The target is a CBS domain-containing protein from a Nitrospinota bacterium.

Target sequence: MSDFKTLLAVGDLVTQNVVQISGNETIKAGVKKMSEQNVSSLLVVDGNGHLTGIVTERDVVYRCVAVDVDANTTSISQIMTGNPVSIAADESIFEARNTMMAKKLNHLIVVKDNKPIGVLTSQAVLGS

Starting nanobody, numbered sequentially along the chain: EVQLVESGGGLVQAGGSLRLSCVASGIDISNDFLAWYRQPPGNERDWVATIRIDSTNYADSVKGRFTVSRDNAKNTLYLQMNSLEPEDTATYYCWDSDYYIWGQGTLVTVSS

In silico complex, binder last:
């Protein structure tokens, strides 16, 4: 299995904290959850727990605050990125960096067996 | 290469109408969070309108007069501006939040 061996795999650097929110919750609730859980992004799920998107602090700044959206009444799903970019847990860290640079992303959703297991941040890959 | 190019600006009398276009190249904007901003002479850049898929939002100063829309087949964002007032005089910019890119702007001048 030499072609699948890498020095570091994405799954080795994922935090085990998968912080989620329903797309139906308000932006305000999302911001409070980010603050309380000390995370910069949330995985957005539907009523069945299926991944529908990702929302970041940067999205709140540019898609809510800067454009006068009412965070108390507007849902997370209105400002999230749908069909978020993901990467498999067995991919190399170098592939993760390349994906982040190519798509100008600070976060990637890490999947294993088509299920999200966490989020990889650009900060997490700097220590490698 | 990714670019946004605005057009459709010009001189118009108060009460008139203009339609601005923003043509995207190098990216598909169909699912992006897109916005129009404007910068009046000597002032800061102000938000005007946003669109994502079919969801739109407008600044209070333009609500009812401006309509944002897009044509996915032409990869183009539009701003229909009706009942223009001298206070609408500005350079208008389109912005793509997903790629963090701005167009170069198109000048709209509304004379009294």
């Amino acid at each position: 299995m030499s072609d699948f061996k890498t020095l570091l795999a994405v799954g080795d650097l994922v935090t085990q904290n998968v912080v989620q929110i329903s797309g139906n919750e308000t932006i305000k609730a999302g911001v409070k959850k980010m603050s309380e859980q000390n995370v910069s992004s949330l995985l957005v799920v539907d009523g069945n727990g299926h991944l529908t998107g990702i929302v970041t602090e940067r999205d709140v700044v540019y898609r809510c605050v800067a454009v006068d959206v009412d965070a108390n009444t507007t849902s997370i799903s209105q400002i999230m990125t749908g069909n978020p970019v993901s990467i498999a847990a067995d991919e190399s860290i170098f592939e993760a960096r390349n994906t982040m640079m190519a798509k100008k992303l600070n976060h990637l959703i890490v999947v294993k067996d088509n299920k999200p297991i966490g989020v990889l941040t650009s900060q997490a890959v700097l220590g490698s | 290469e990714v670019q946004l190019v605005e057009s459709g600006g010009g001189l118009v009398q108060a009460g008139g109408s203009l339609r601005l276009s923003c043509v995207a190249s190098g990216i598909d904007i169909s699912n992006d969070f897109l916005a129009w901003y404007r910068q009046p002479p000597g002032n800061e850049r102000d938000w005007v309108a946003t669109i994502r898929i079919d969801s739109t939002n407008y600044a209070d100063s333009v609500k009812g007069r401006f309509t944002v829309s897009r044509d996915n087949a032409k990869n183009t964002l539009y701003l229909q501006m009706n009942s223009l007032e001298p206070e609408d005089t500005a350079t208008y910019y389109c912005w793509d939040s997903d790629y963090y890119i701005w167009g170069q702007g198109t000048l709209v001048t509304v004379s009294s």

Every structure and binding effect described here is a computational prediction, not a measurement.

The first variant carries S97→N, and the predicted verdict is destabilizing for binding. S97, in the binder's CDR3, hydrogen-bonds to R63 on a target helix. Asparagine can also form hydrogen bonds, but the variant cannot be placed reliably on the target, so its contacts are unknown. The starting design remains the template, the best design so far and the basis for further mutations.

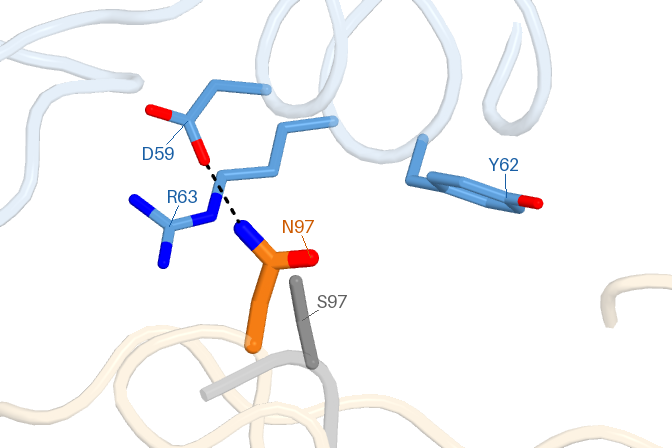
S97→N near target D59, Y62 and R63, with the old side chain in gray, the new one in orange and target residues in blue. Here and below, any dashes link polar atoms that lie close in one sampled model; the text follows the consensus of the predictions, so the two can differ.

With S97→H, predicted binding goes down. The small hydroxyl that meets target R63 gives way to a ring, and again no dependable binding geometry emerges. Both replacements for serine suggest that a larger polar side chain is not enough here.

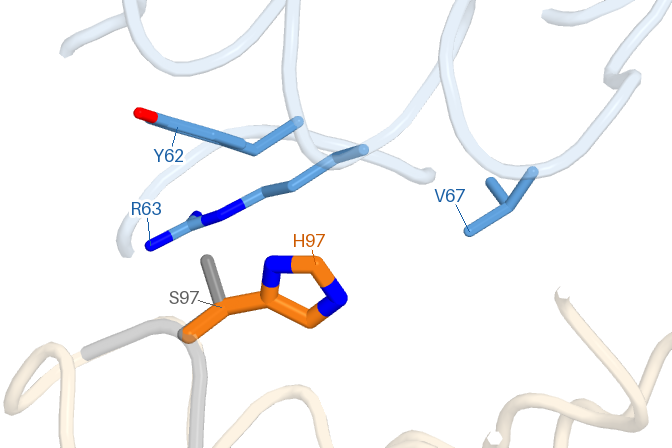
S97→H overlaid on the template's pose, near target Y62, R63 and V67.

Computed affinity following R52→Y turns out lower. R52, in the binder's CDR2, only brushes target S77, Q78, M80 and G82, and the tyrosine variant's placement is uncertain. Such light contacts do not explain the loss.

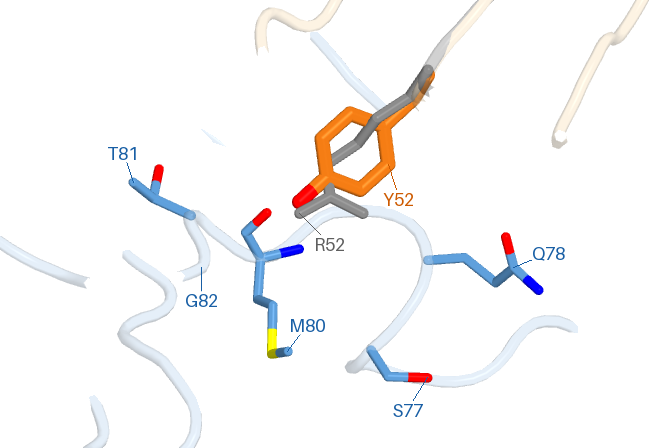
R52→Y overlaid on the template's pose, beside target S77, Q78 and M80 to G82.

After I53→L and S97→D together, the binder is predicted to hold the target more tightly than the template does. CDR2 position 53 makes no consistent contact with either side chain. D97, however, forms salt bridges with target R58 and R63, rests against R63 and makes a backbone hydrogen bond with it.

A carboxylate suits these arginines, although it also sits near the target's negative D59, and binder W95 and Y100 lose contact with target Y62. The pair alone cannot show which mutation matters, and both enter the template.

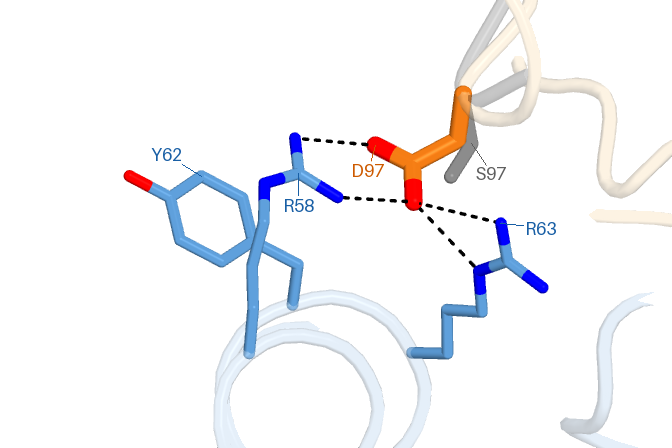
S97→D with target R58, Y62 and R63.

Modelling the reversal D97→S suggests poorer binding. The salt bridges give way to a hydrogen bond with target R63, while binder W95 and Y100 settle back against target Y62. Because the binder keeps L53, this comparison isolates the benefit of aspartate, whose charge pairing appears to be worth more than the Y62 contacts. D97 stays.

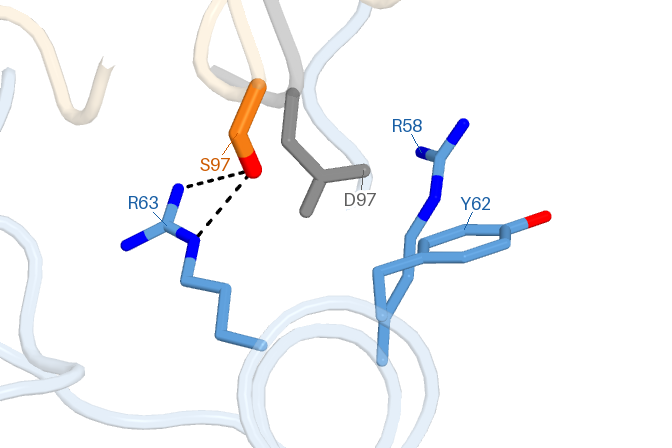
D97→S with target R58, Y62 and R63.

If the binder is given F33→L, it is expected to bind much worse. In the template, this CDR1 ring lies against target R63 and I79, and with leucine the complex has no trustworthy arrangement. Leucine is still hydrophobic, so the size or flat face of the ring probably matters.

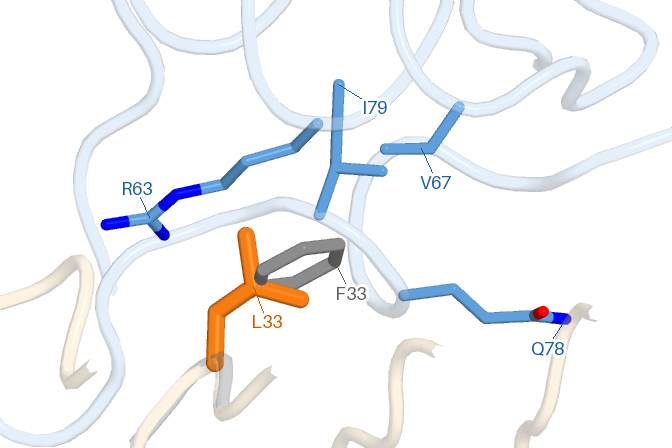
F33→L overlaid on the template's pose, near target R63, V67, Q78 and I79.

The next mutation, R52→T, is computed to destabilize binding. In the current template, binder R52 hydrogen-bonds to the backbone of target S77 and M80 and leans on Q78. Threonine merely grazes Q78, and a new contact between binder Y100 and target K104 does not compensate. Arginine's reach and hydrogen-bond donors seem to suit this stretch of backbone.

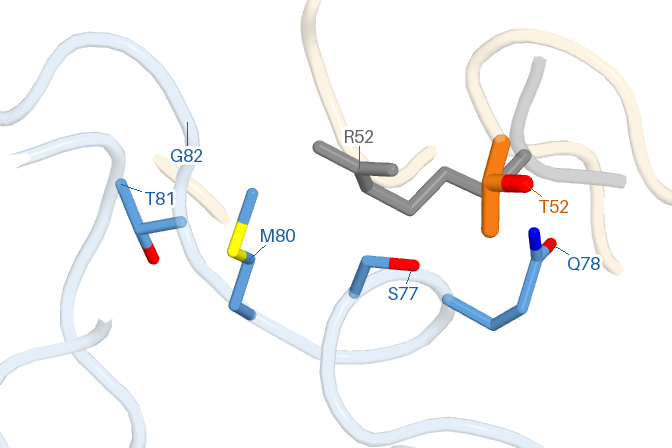
R52→T beside target S77, Q78 and M80 to G82.

With Y100→R, predicted binding goes up. The CDR3 tyrosine lies along target R58. Arginine keeps that contact and adds a hydrogen bond to the backbone of target K104, in a loop. The new bond plausibly outweighs both the like charge beside R58 and the loss of binder D97's backbone hydrogen bond with target R63. R100 joins the template.

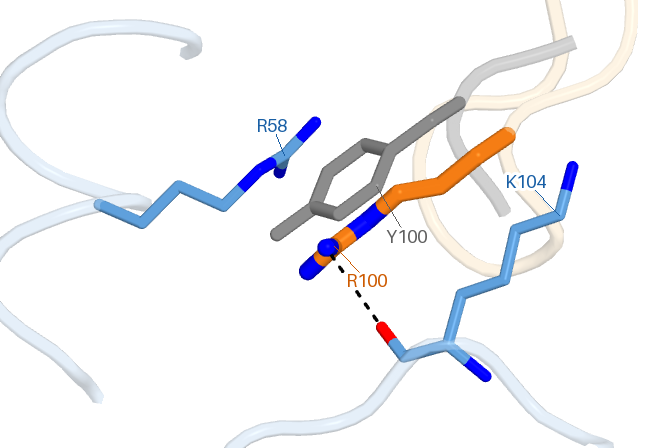
Y100→R with target R58 and K104.

Modelled affinity following R52→H comes out lower. Histidine hydrogen-bonds to the backbone of target Q78, in place of arginine's bonds to S77 and M80. Elsewhere, binder F33 loses touch with target I79, and binder N57 with target V69. Like tyrosine and threonine, histidine lacks arginine's long, charged arm, which may explain why none matches it.

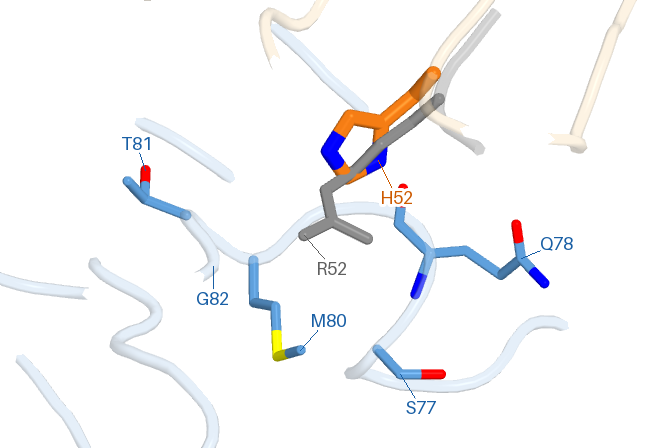
R52→H beside target S77, Q78 and M80 to G82.

After F33→Q, the binder is predicted to hold on far more loosely than the template does. A flexible amide replaces the ring against target R63 and I79, and no reliable complex results. Together with the leucine variant, this points to a need for a broad aromatic surface.

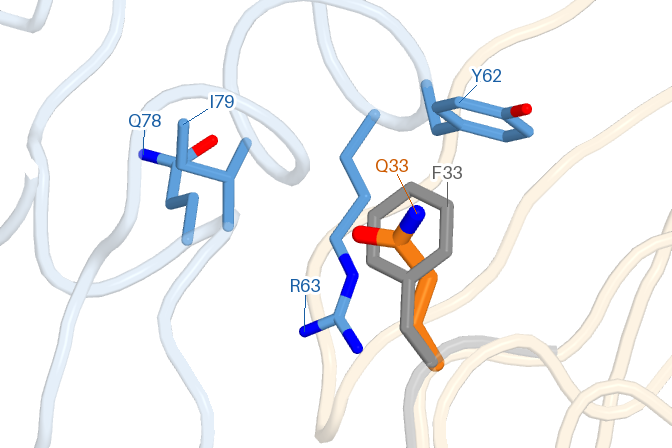
F33→Q overlaid on the template's pose, near target Y62, R63, Q78 and I79.

Modelling R52→H together with D97→Y suggests much poorer binding. The variant gives up both the arginine that bonds to the backbone of target S77 and M80 and the aspartate that pairs with target R58 and R63. Its position on the target is unresolved. R52→H alone costs less, so the change at 97 probably adds to the loss.

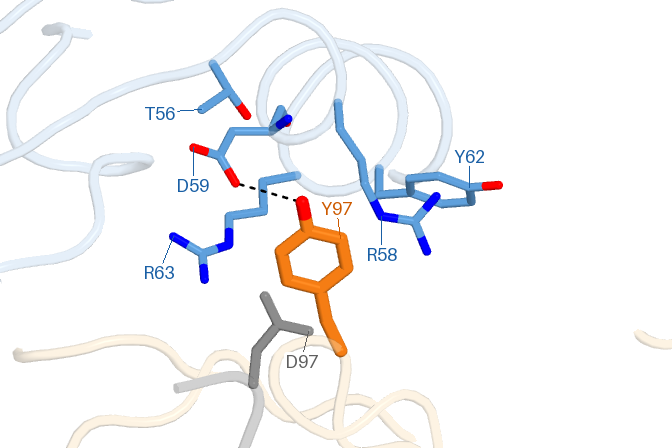
D97→Y near target T56, R58, D59, Y62 and R63.

Given R52→H and D97→S, the binder is expected to bind far worse. The same two side chains are lost, and again the placement is uncertain. Each mutation is unfavorable alone, and since serine is small, the missing charge is a likelier common factor at 97 than crowding.

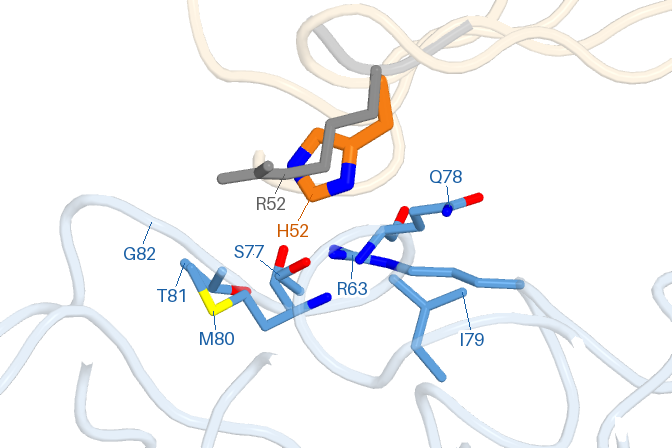
R52→H overlaid on the template's pose, near target R63 and S77 to G82.

For N57→D, the predicted verdict is strongly destabilizing. N57, in the binder's CDR2, hydrogen-bonds to the backbone of target V67 and nestles against V69. The variant yields no credible arrangement to inspect. Aspartate has nearly the same shape, but it lacks the amide's hydrogen-bond donor and could bring negative charge close to target D68.

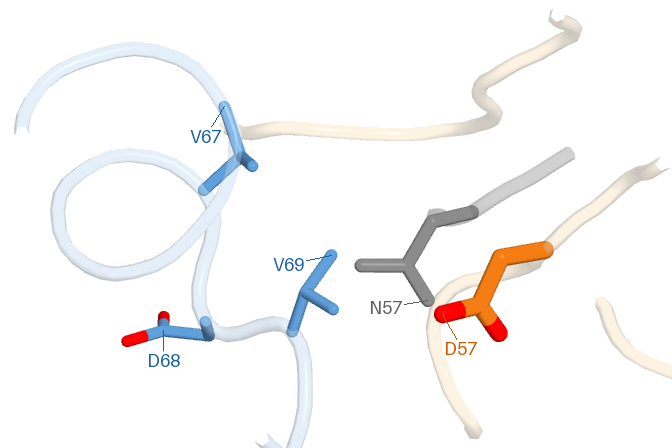
N57→D with target V67, D68 and V69.

With N31→D and N57→F combined, computed binding falls sharply. In CDR1, aspartate turns a faint contact with target N83 into a hydrogen bond. F57 lies against target V69, T74 and Q78 but lacks the bond to the V67 backbone. The binder's framework residue W47 also loses target D68, and its T50 loses target V67.

Neither mutation is tested alone, so the loss cannot be assigned. It is nevertheless consistent with a need for the amide at 57, which both replacements there remove.

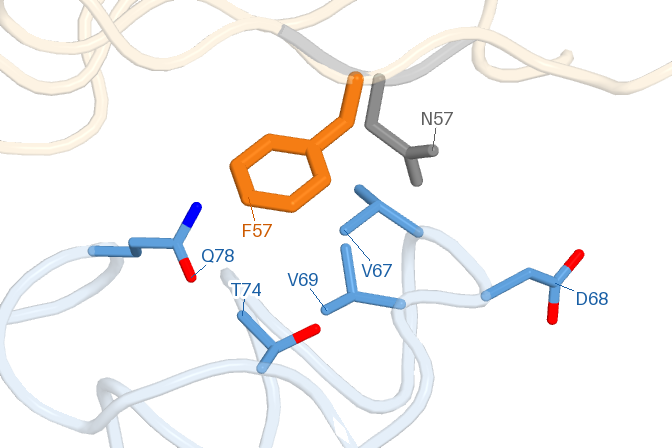
N57→F with target V67, D68, V69, T74 and Q78.

Predicted affinity following D98→H turns out much lower. D98, in CDR3, forms a salt bridge with target R63, whereas histidine only skims R63 and T81. Binder S55, N57 and D97 also lose their snug contacts with target Q78, V69 and R63, respectively. The salt bridge may therefore help seat the wider interface.

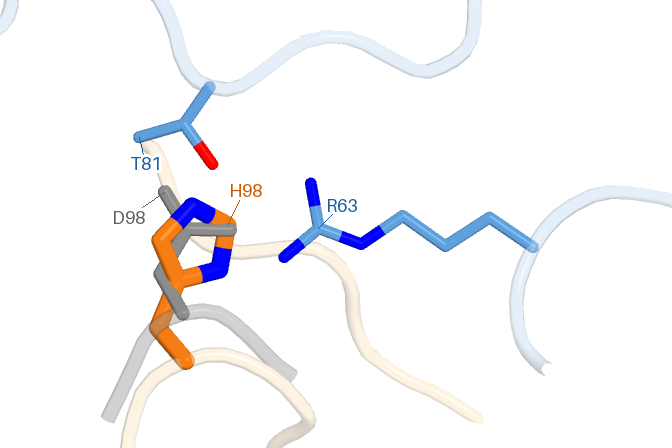
D98→H with target R63 and T81.

After S55→F, the binder is modelled as holding the target more tightly than the template does. The CDR2 serine touches and hydrogen-bonds to target Q78. Phenylalanine gives up that bond but spreads across target V69, T74 and Q78, and covering their nonpolar parts is probably worth more.

A ring at binder position 57 reaches the same patch, but placing it at 55 leaves N57 intact. F55 is carried into the template.

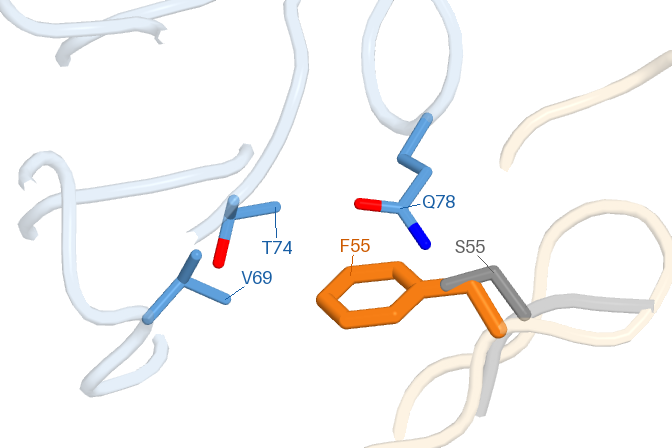
S55→F with target V69, T74 and Q78.

Modelling F55→G suggests much poorer binding. Without a side chain, position 55 leaves target V69 and T74 and hardly meets Q78, while binder R52 ends up near the like charge of target R63. This supports the value of covering the patch, though glycine's flexibility may also contribute. F55 stays.

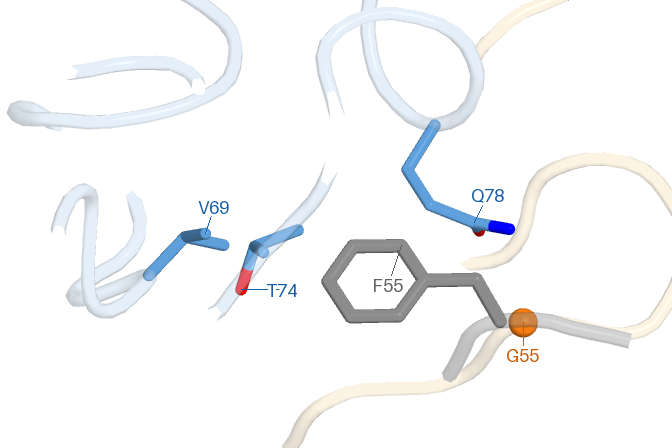
F55→G with target V69, T74 and Q78.

The best design overall carries I53→L, S55→F, S97→D and Y100→R. It is predicted to bind far better than the starting nanobody, with moderate confidence in the modelled interface.

Final sequence: EVQLVESGGGLVQAGGSLRLSCVASGIDISNDFLAWYRQPPGNERDWVATIRLDFTNYADSVKGRFTVSRDNAKNTLYLQMNSLEPEDTATYYCWDDDYRIWGQGTLVTVSS

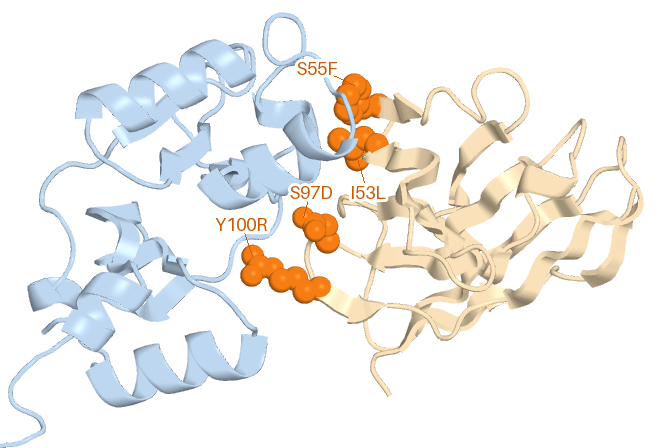
The final complex, with the target in pale blue, the binder in pale orange and side chains that differ from the start as orange spheres.

Against this target, the predictions favor aspartates at binder positions 97 and 98, the first pairing with target R58 and R63 and the second with R63. They favor phenylalanine at 33, against target R63 and I79, and at 55, over target V69, T74 and Q78.

They also favor side chains that hydrogen-bond to the target's backbone: binder R52 to S77 and M80, N57 to V67 and D68, and R100 to K104. Binder W47 and T50 add contact around target V67 but are never varied, and L53 has no demonstrated role.

The predictions argue against removing either aspartate's charge, replacing the rings at 33 and 55 with smaller side chains, swapping out R52, or putting an acid at 57. A nearby like charge, as at binder D97 and R100, appears tolerable when the side chain gains a salt bridge or backbone hydrogen bond in return.